Antibody Fv design against a DUF4176 domain-containing protein

A strand leucine, reached by several antibody loops at once, marks this site on the target, a DUF4176 domain-containing protein from Pseudoscardovia radai. All structures and outcomes here come from computation, not experiment.

Target sequence: MSSDEQIILPLGSIVHVKGGTEEQRLMIVARGSLTEVDGTTGYFDYAAVSCPEGLVDASQMLFFNREDVKDVVFVGFRDAREQFFAEHYDQVVSATPYPKLHVTREDSHE

Starting design: VH: QVQLVQSGAEVKKPGASVKVSCKASGYTLLLYNLSWVRQAPGQGLEWMGVILLNGKTKYAQKLQGRVTMTTDTSTSTAYMELRSLRSDDTAVYYCARGWFFALDVWGQGTTVTVSS VL: DIQMTQSPSSLSASVGDRVTITCRASEDISILLSWYQQKPGKAPKLLIYAADVLQTGVPSRFSGSGSGTDFTLTISSLQPEDFATYYCQQAYSPTTFGQGTKLEIK

Predicted complex (target, then binder):
């Protein structure tokens, strides 16, 4: 995530993820929140829900990072407060001792 | 308006259990971590545990085995149950929404009094 | 567990004063520190997160600074509504709070 200008996407952005199909559209609904995978507490850059299904329950939420995004279908709303958050996101998440969790190709298929 | 509204005060005897509710409005409960924090009379704040984004829980070590935190998505409500109550569990219990490593929205608090 | 020690435990001040409250962590917590204000009978209210970022709606007379182990909350010109107890909180892991600083009117 260094100097390649991969700024965190706004809430409501719609993306395709690497290893997914073109029909699998994901809407970003949370960023940098703690979760647990295989007994490890950590964070992903994004939590997302499938379009058009939305958030049915917690098990339907998909977690991935900026490097897992294949392409952006729709960029969500950006105002000054969203811009400020995006500019300071890396400073805060890099300070936590909680590990950044990662998706493998096999785990990225919903 | 984003808010957390908690259930009313409880008086319990030692050995009993208490279950405090925390109803979220103005936001989607499952999209944020939710912590429970308590405050004994005249004392500071003590973190009890957190419900993580995927519904899994992490509890303060001293409360392991006595506390259960759950959510009910259909009612937008979180619950904290504390079992085997002791007099030193007398406190105000708060739910608080976790955002970006801070607790940005707090419930009004629920007073739990444990007396024999 | 990371211990958070606030100084002073209490202080008296007058409206218009500049007030400084400190918080020391027992180990390096980087910038993962928040400040809360609590009035009697009320829930805590978030003032500052990430050491120096003002929460939305908090007056600009409040400011935070520090990193690592030493942190400061400053109120540049005390107002009547600022008399309260202030808590710091580390979010490094596991979350702990300072013991509080009670700010009273003189």
């Amino acid at each position: 995530m260094s100097s390649d200008e991969q700024i965190i996407l706004p809430l409501g952005s719609i993306v395709h993820v690497k290893g997914g199909t073109e029909e699998q559209r994901l809407m970003i609904v949370a960023r940098g929140s703690l979760t647990e995978v295989d007994g490890t507490t950590g964070y992903f850059d994004y939590a997302a829900v499938s379009c058009p299904e939305g958030l049915v329950d917690a098990s339907q939420m998909l977690f991935f990072n900026r490097e897992d995004v294949k392409d952006v279908v729709f960029v969500g709303f950006r105002d000054a407060r969203e811009q400020f958050f995006a500019e300071h996101y890396d400073q805060v998440v890099s300070a936590t001792p909680y590990p950044k969790l990662h998706v493998t190709r096999e785990d990225s298929h919903e | 308006q984003v808010q957390l509204v908690q259930s009313g005060a409880e008086v319990k005897k030692p050995g009993a259990s208490v279950k405090v509710s925390c109803k979220a409005s103005g936001y989607t409960l499952l999209l944020y971590n939710l912590s429970w924090v308590r405050q004994a009379p005249g004392q500071g704040l003590e973190w009890m545990g957190v419900i993580l984004l995927n519904g899994k829980t992490k509890y303060a070590q001293k409360l392991q085995g006595r506390v259960t935190m759950t959510t009910d998505t259909s009612t937008s409500t979180a619950y904290m149950e504390l079992r085997s109550l002791r007099s030193d569990d007398t406190a105000v219990y708060y739910c608080a929404r976790g955002w970006f490593f801070a607790l940005d929205v707090w419930g009004q608090g629920t007073t739990v009094t444990v007396s024999s | 567990d990371i211990q958070m020690t606030q100084s002073p435990s209490s202080l008296s001040a007058s409206v218009g004063d500049r007030v400084t409250i400190t918080c020391r962590a027992s180990e390096d917590i980087s910038i993962l520190l928040s400040w809360y204000q609590q009035k009697p009978g009320k829930a805590p209210k978030l003032l500052i997160y990430a050491a120096d970022v003002l929460q939305t709606g908090v007056p600009s007379r409040f400011s935070g600074s520090g990193s690592g182990t030493d942190f400061t909350l400053t109120i540049s010109s005390l107002q009547p509504e600022d008399f309260a107890t202030y808590y710091c909180q580390q979010a490094y892991s596991p979350t702990t709070f300072g013991q509080g600083t009670k700010l009273e009117i003189k």

Binder residues are labelled HC (heavy chain) or LC (light chain) and numbered sequentially along each chain; unlabelled residues are the target's. Initially, CDR-H1 and CDR-H2 cover the strands and loops around that leucine, Leu34. CDR-H3 and the LC follow a helix and loop from Phe84 to Tyr98.

Trial 1. Consider isoleucine in place of HC Leu53 and arginine in place of LC Tyr92, which together are predicted to bind far worse than the start. Isoleucine keeps Ser33, Met61 and Phe63 but loses a backbone hydrogen bond with Leu34. Arginine still meets Pro97, which may prefer an aromatic ring.

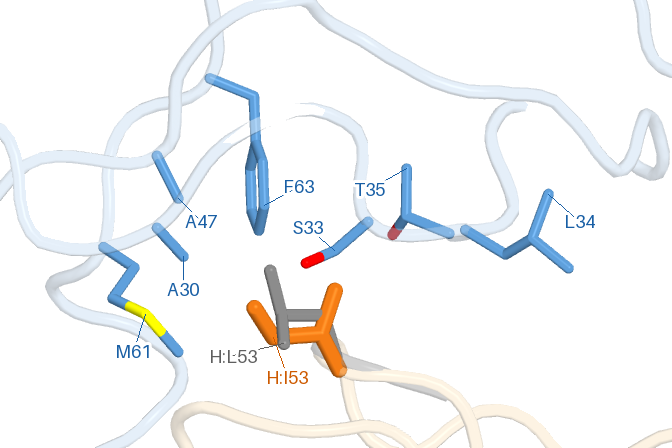
Isoleucine (orange) in place of HC Leu53 (gray), with target Ser33, Leu34, Met61 and Phe63 (blue). The close-ups each come from a single predicted structure, whose polar contacts are dashed; only those that persist from model to model count as bonds in the text.

Trial 2. Once serine in place of HC Thr28, asparagine in place of HC Phe100 and tryptophan in place of HC Phe101 are introduced, predicted binding becomes weaker. Serine and tryptophan keep their predecessors' contacts. The likelier cost is the polar asparagine, which gives up the ring's packing against Phe85, Tyr89 and Val92.

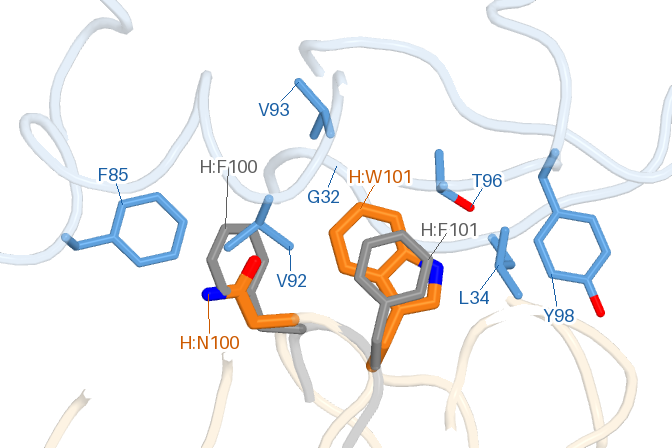
Asparagine in place of HC Phe100 and tryptophan in place of HC Phe101, with Leu34, Phe85 and Val92.

Trial 3. With methionine in place of HC Leu31, asparagine in place of LC Leu32 and glycine in place of LC Ser93, we'd expect much weaker binding. The old residues meet Val29, Leu55, Ala95, Thr96 and Tyr98, but the variant cannot be placed reliably, so contacts offer no explanation.

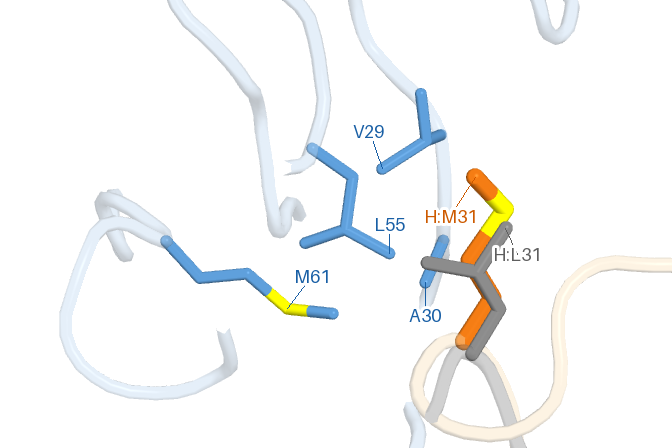
Methionine in place of HC Leu31, with Val29 and Leu55.

Trial 4. By the model's reckoning, alanine in place of HC Leu31 with glycine in place of LC Ser93 gives about as good a binder as the start, which is retained. Packing against Val29 and Leu55 fades and a hydrogen bond to Tyr98 goes. These may be dispensable, or offset by HC Phe100 reaching His88.

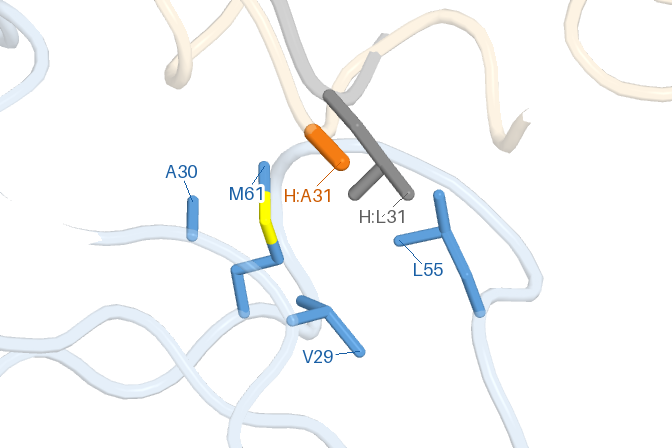
Alanine in place of HC Leu31, with Val29 and Leu55.

Trial 5. The short version for serine in place of HC Leu53, histidine in place of HC Asn54 and glycine in place of LC Thr56: worse predicted binding. Serine bonds to the Leu34 backbone but abandons hydrophobic Met61 and Phe63. Histidine trades hydrogen bonds to Thr35 and Glu36 for contact with Phe63. Either loss could matter.

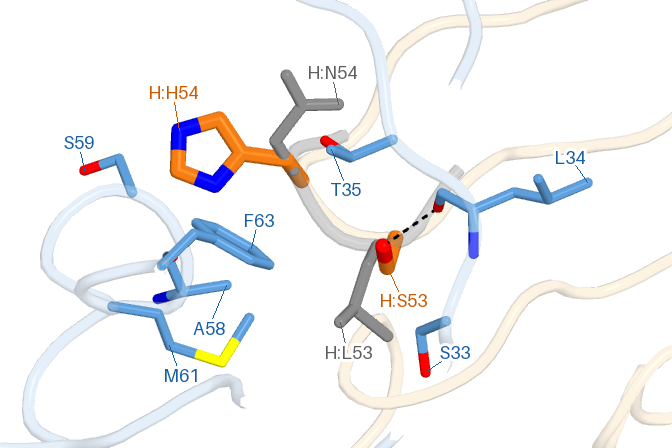
Serine in place of HC Leu53 and histidine in place of HC Asn54, with Leu34, Thr35 and Phe63.

Trial 6. Consider isoleucine in place of HC Leu52, leucine in place of HC Phe100 and arginine in place of LC Tyr92, which greatly worsen modelled binding. The originals contact the Leu34 strand, the helix and Pro97, respectively. No dependable complex emerges, leaving the cause open.

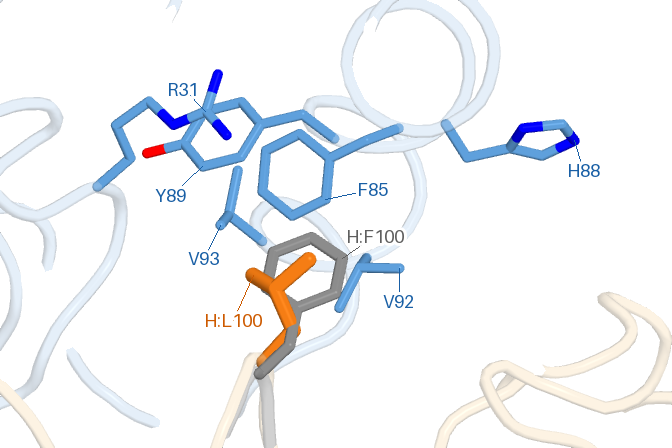
Leucine in place of HC Phe100, with Phe85, Tyr89 and Val92.

Trial 7. Once isoleucine in place of LC Val53 and aspartate in place of LC Pro94 are introduced, predicted binding becomes tighter. The longer isoleucine keeps Phe84 and adds His88, perhaps covering the helix better. Aspartate only grazes Tyr98, while LC Ser93 loses its hold there. Both edits carry forward.

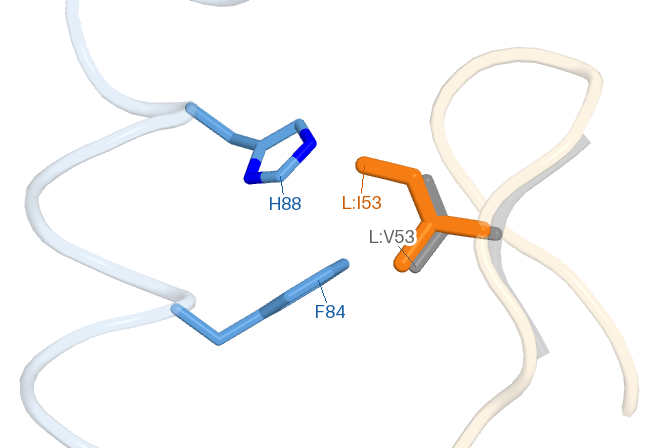
Isoleucine in place of LC Val53, with Phe84 and His88.

Trial 8. For phenylalanine in place of HC Leu31 and leucine in place of LC Tyr92, we'd expect weaker binding than with the best design so far. Phenylalanine adds Val49 and Met61, and leucine keeps Pro97 while adding Tyr98. These gains do not explain the decline.

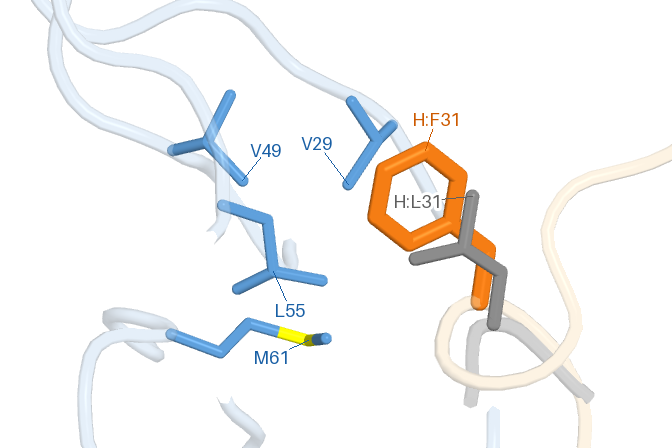
Phenylalanine in place of HC Leu31, with Val29, Val49, Leu55 and Met61.

Trial 9. By the model's reckoning, tyrosine in place of HC Asn33, threonine in place of LC Ser30 and isoleucine in place of LC Thr56 make a much weaker binder. Threonine gains a hydrogen bond to Ala95, and isoleucine rests against Arg81. Tyrosine loses asparagine's hydrogen bond to the Leu34 backbone, a plausible cause.

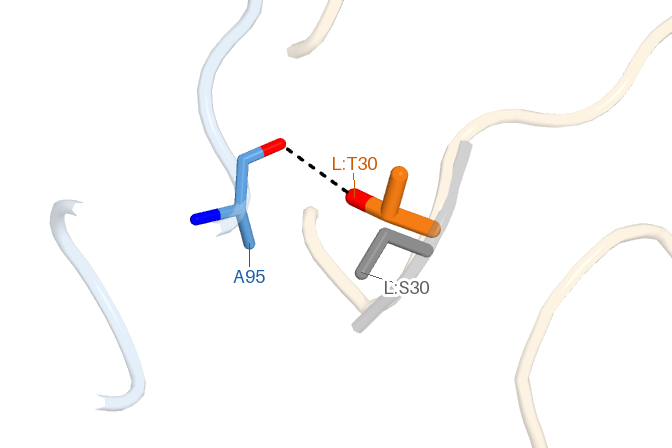
Threonine in place of LC Ser30, with Ala95.

Trial 10. The short version for alanine in place of HC Leu30, phenylalanine in place of HC Leu52 and histidine in place of HC Lys58: better predicted binding. The ring extends beyond Leu34 and Thr35 to Glu36 and Thr41. That may outweigh alanine's looser contact with Leu55 and Ala58 and the lost backbone bond between HC Leu53 and Leu34. Histidine makes no lasting contact. All three carry forward.

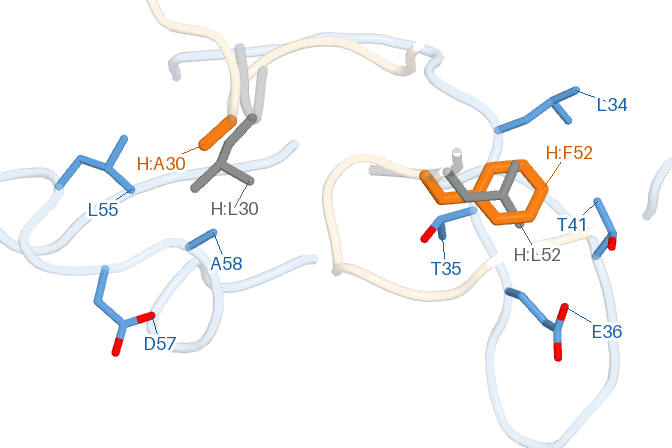
Phenylalanine in place of HC Leu52 and alanine in place of HC Leu30, with Leu34, Glu36 and Leu55.

Trial 11. Consider glycine in place of HC Thr57, isoleucine in place of LC Leu32 and proline in place of LC Ile53, which sharply worsen computed binding. Isoleucine loses Thr96 and proline loses His88, suggesting a poorer fit along the helix. Glycine and proline might also disturb their loops.

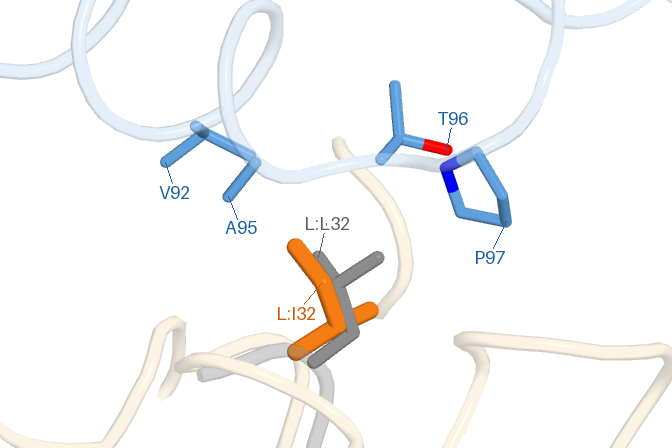
Isoleucine in place of LC Leu32, with Ala95 and Thr96.

Trial 12. Once tyrosine in place of HC Asn33, histidine in place of HC Phe101 and glutamine in place of LC Ala91 are introduced, predicted binding becomes far weaker. Tyrosine again forfeits the Leu34 hydrogen bond, and the more polar histidine keeps Val92 but releases Leu34 and Thr96. Uncovering Leu34 probably contributes.

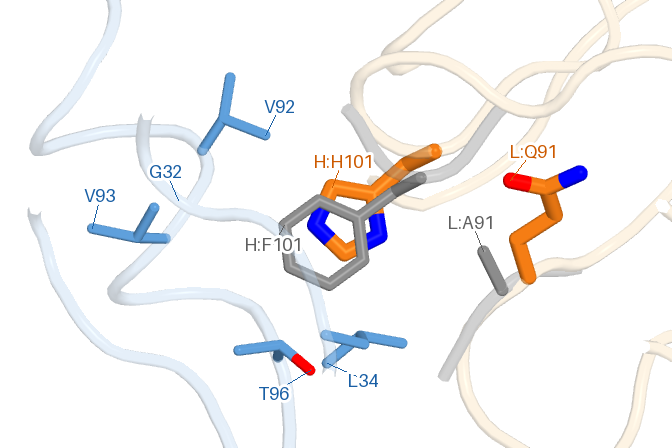
Histidine in place of HC Phe101 and glutamine in place of LC Ala91, with Leu34, Val92 and Thr96.

Trial 13. For phenylalanine in place of HC Leu53 and valine in place of LC Ile31, we'd expect much weaker binding. The ring keeps leucine's partners and adds Thr35, though HC Asn54 leaves Phe63. The shorter valine withdraws from Gln91, Val92 and Ala95, which may be costly.

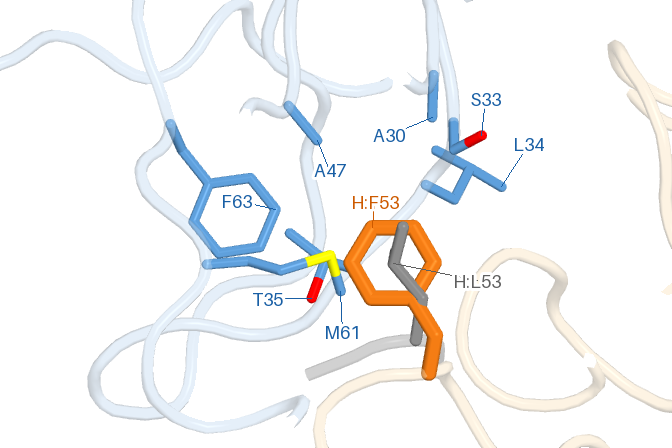
Phenylalanine in place of HC Leu53, with Thr35, Met61 and Phe63.

Trial 14. By the model's reckoning, valine in place of HC Ala30, asparagine in place of HC Lys56 and glycine in place of HC Phe100 make a far weaker binder. Valine meets Ala58 and asparagine bonds to the Glu36 backbone. Glycine removes the ring lying against Phe85, Tyr89, Val92 and Val93, probably the main loss.

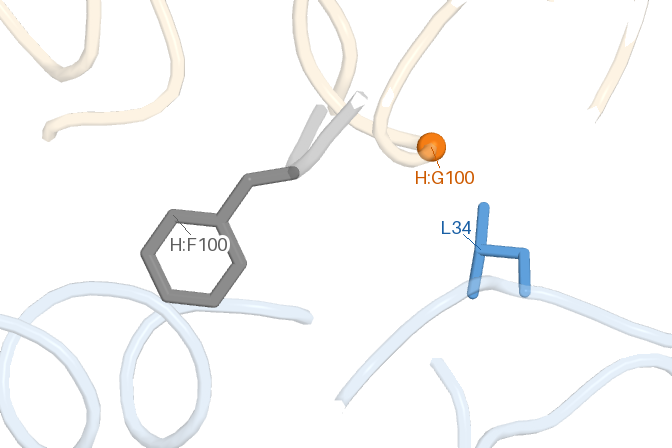
Glycine in place of HC Phe100, with Leu34 and the old binder overlaid on the new pose.

Trial 15. The short version for leucine in place of HC Asn54 and alanine in place of LC Tyr92: worse expected binding. Leucine lies against Ser59 and Phe63 but cannot replace the amide's hydrogen bonds to Thr35 and Glu36. Alanine still meets Pro97, with less surface to offer. Both may contribute.

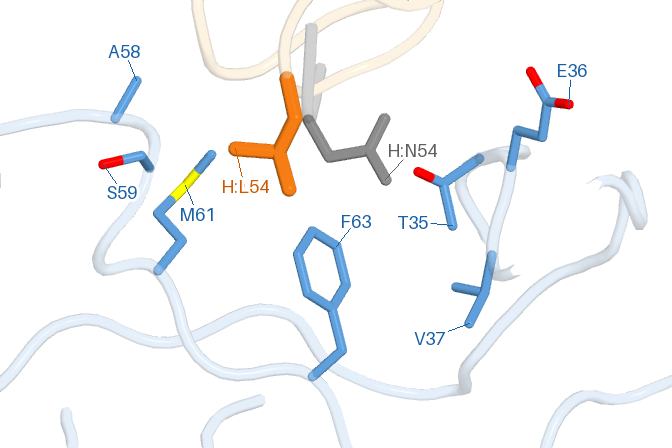
Leucine in place of HC Asn54, with Thr35, Glu36, Ser59 and Phe63.

Trial 16. Consider valine in place of HC Ala30 and arginine in place of LC Leu32, which greatly worsen predicted binding. Valine engages Leu55 and Ala58, and arginine adds Pro97 to Ala95 and Thr96. However, LC Ser30 loses Ala95 and LC Ile31 loses Val92, so the long, charged side chain may displace its neighbours.

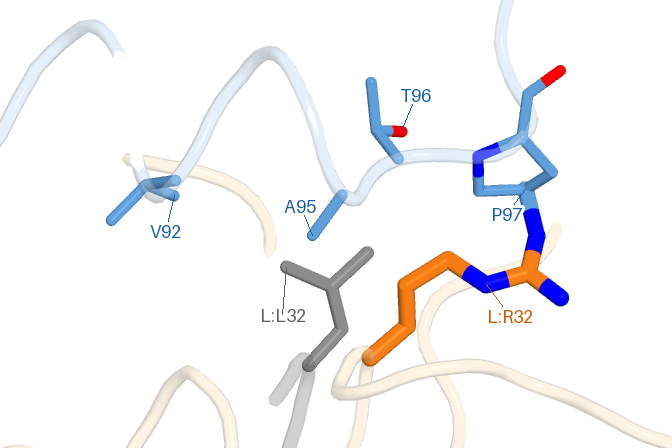
Arginine in place of LC Leu32, with Ala95, Thr96 and Pro97.

Trial 17. Once phenylalanine in place of HC Leu31 and proline in place of LC Thr95 are introduced, modelled binding becomes tighter. The ring adds Val49 to the hydrophobic patch of Val29, Leu55 and Met61. Proline, like threonine, stays off the target but may stiffen CDR-L3. The same phenylalanine accompanies a decline in trial 8, so it cannot take sole credit. Both edits carry forward.

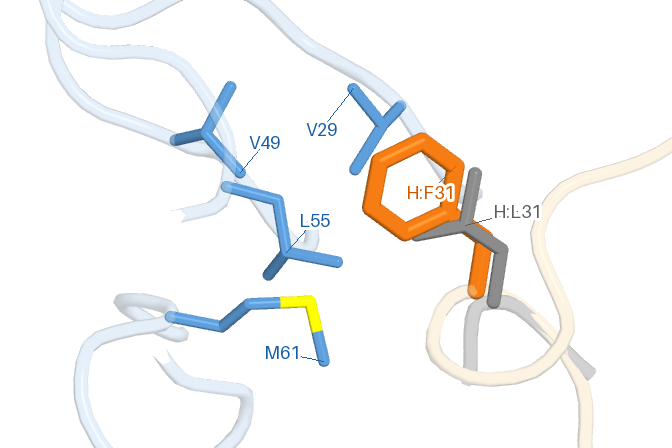
Phenylalanine in place of HC Leu31, with Val29, Val49, Leu55 and Met61.

Trial 18. For phenylalanine in place of HC Leu53 and lysine in place of LC Ser93, we'd expect weaker binding than with the best design so far. The ring adds Ala30 and Ala47, while lysine, like serine, only brushes Tyr98. The contacts show no clear cause.

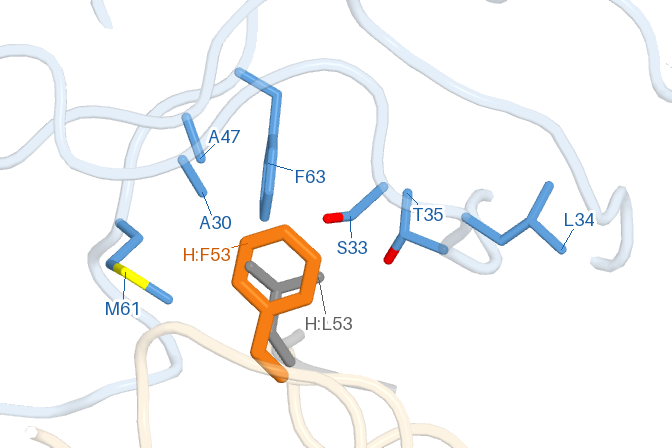
Phenylalanine in place of HC Leu53, with Ala30, Ala47, Met61 and Phe63.

The best design overall combines the edits of trials 7, 10 and 17 and is predicted to bind far better than the start.

Final design: VH: QVQLVQSGAEVKKPGASVKVSCKASGYTLAFYNLSWVRQAPGQGLEWMGVIFLNGKTHYAQKLQGRVTMTTDTSTSTAYMELRSLRSDDTAVYYCARGWFFALDVWGQGTTVTVSS VL: DIQMTQSPSSLSASVGDRVTITCRASEDISILLSWYQQKPGKAPKLLIYAADILQTGVPSRFSGSGSGTDFTLTISSLQPEDFATYYCQQAYSDPTFGQGTKLEIK

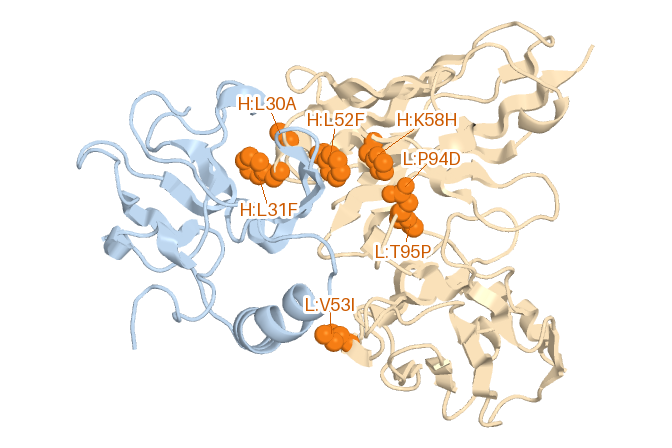
The final complex, with the target pale blue, the binder pale orange and side chains that differ from the start as orange spheres.

The predictions favor broad hydrophobic coverage with a few well-placed polar groups, although edits always come in groups, so each preference is an inference. Aromatic rings suit HC Phe100, against the helix, and HC Phe101, bridging Leu34 and Val92. The best combination also has HC Phe52 along the Leu34 strand and HC Phe31 by Val49. Small amides at HC Asn33 and HC Asn54 supply hydrogen bonds from Leu34 to Glu36. Aliphatic side chains suit HC Leu53, by Met61 and Phe63, and LC Ile31, LC Leu32 and LC Ile53 along the helix. Alanine suffices at HC position 30.

The predictions argue against shrinking HC Phe100, replacing either asparagine with a bulkier residue, or putting a polar or charged side chain at LC position 32. Every trial that replaces HC Leu53 or LC Tyr92 also fares worse, even when it adds contacts.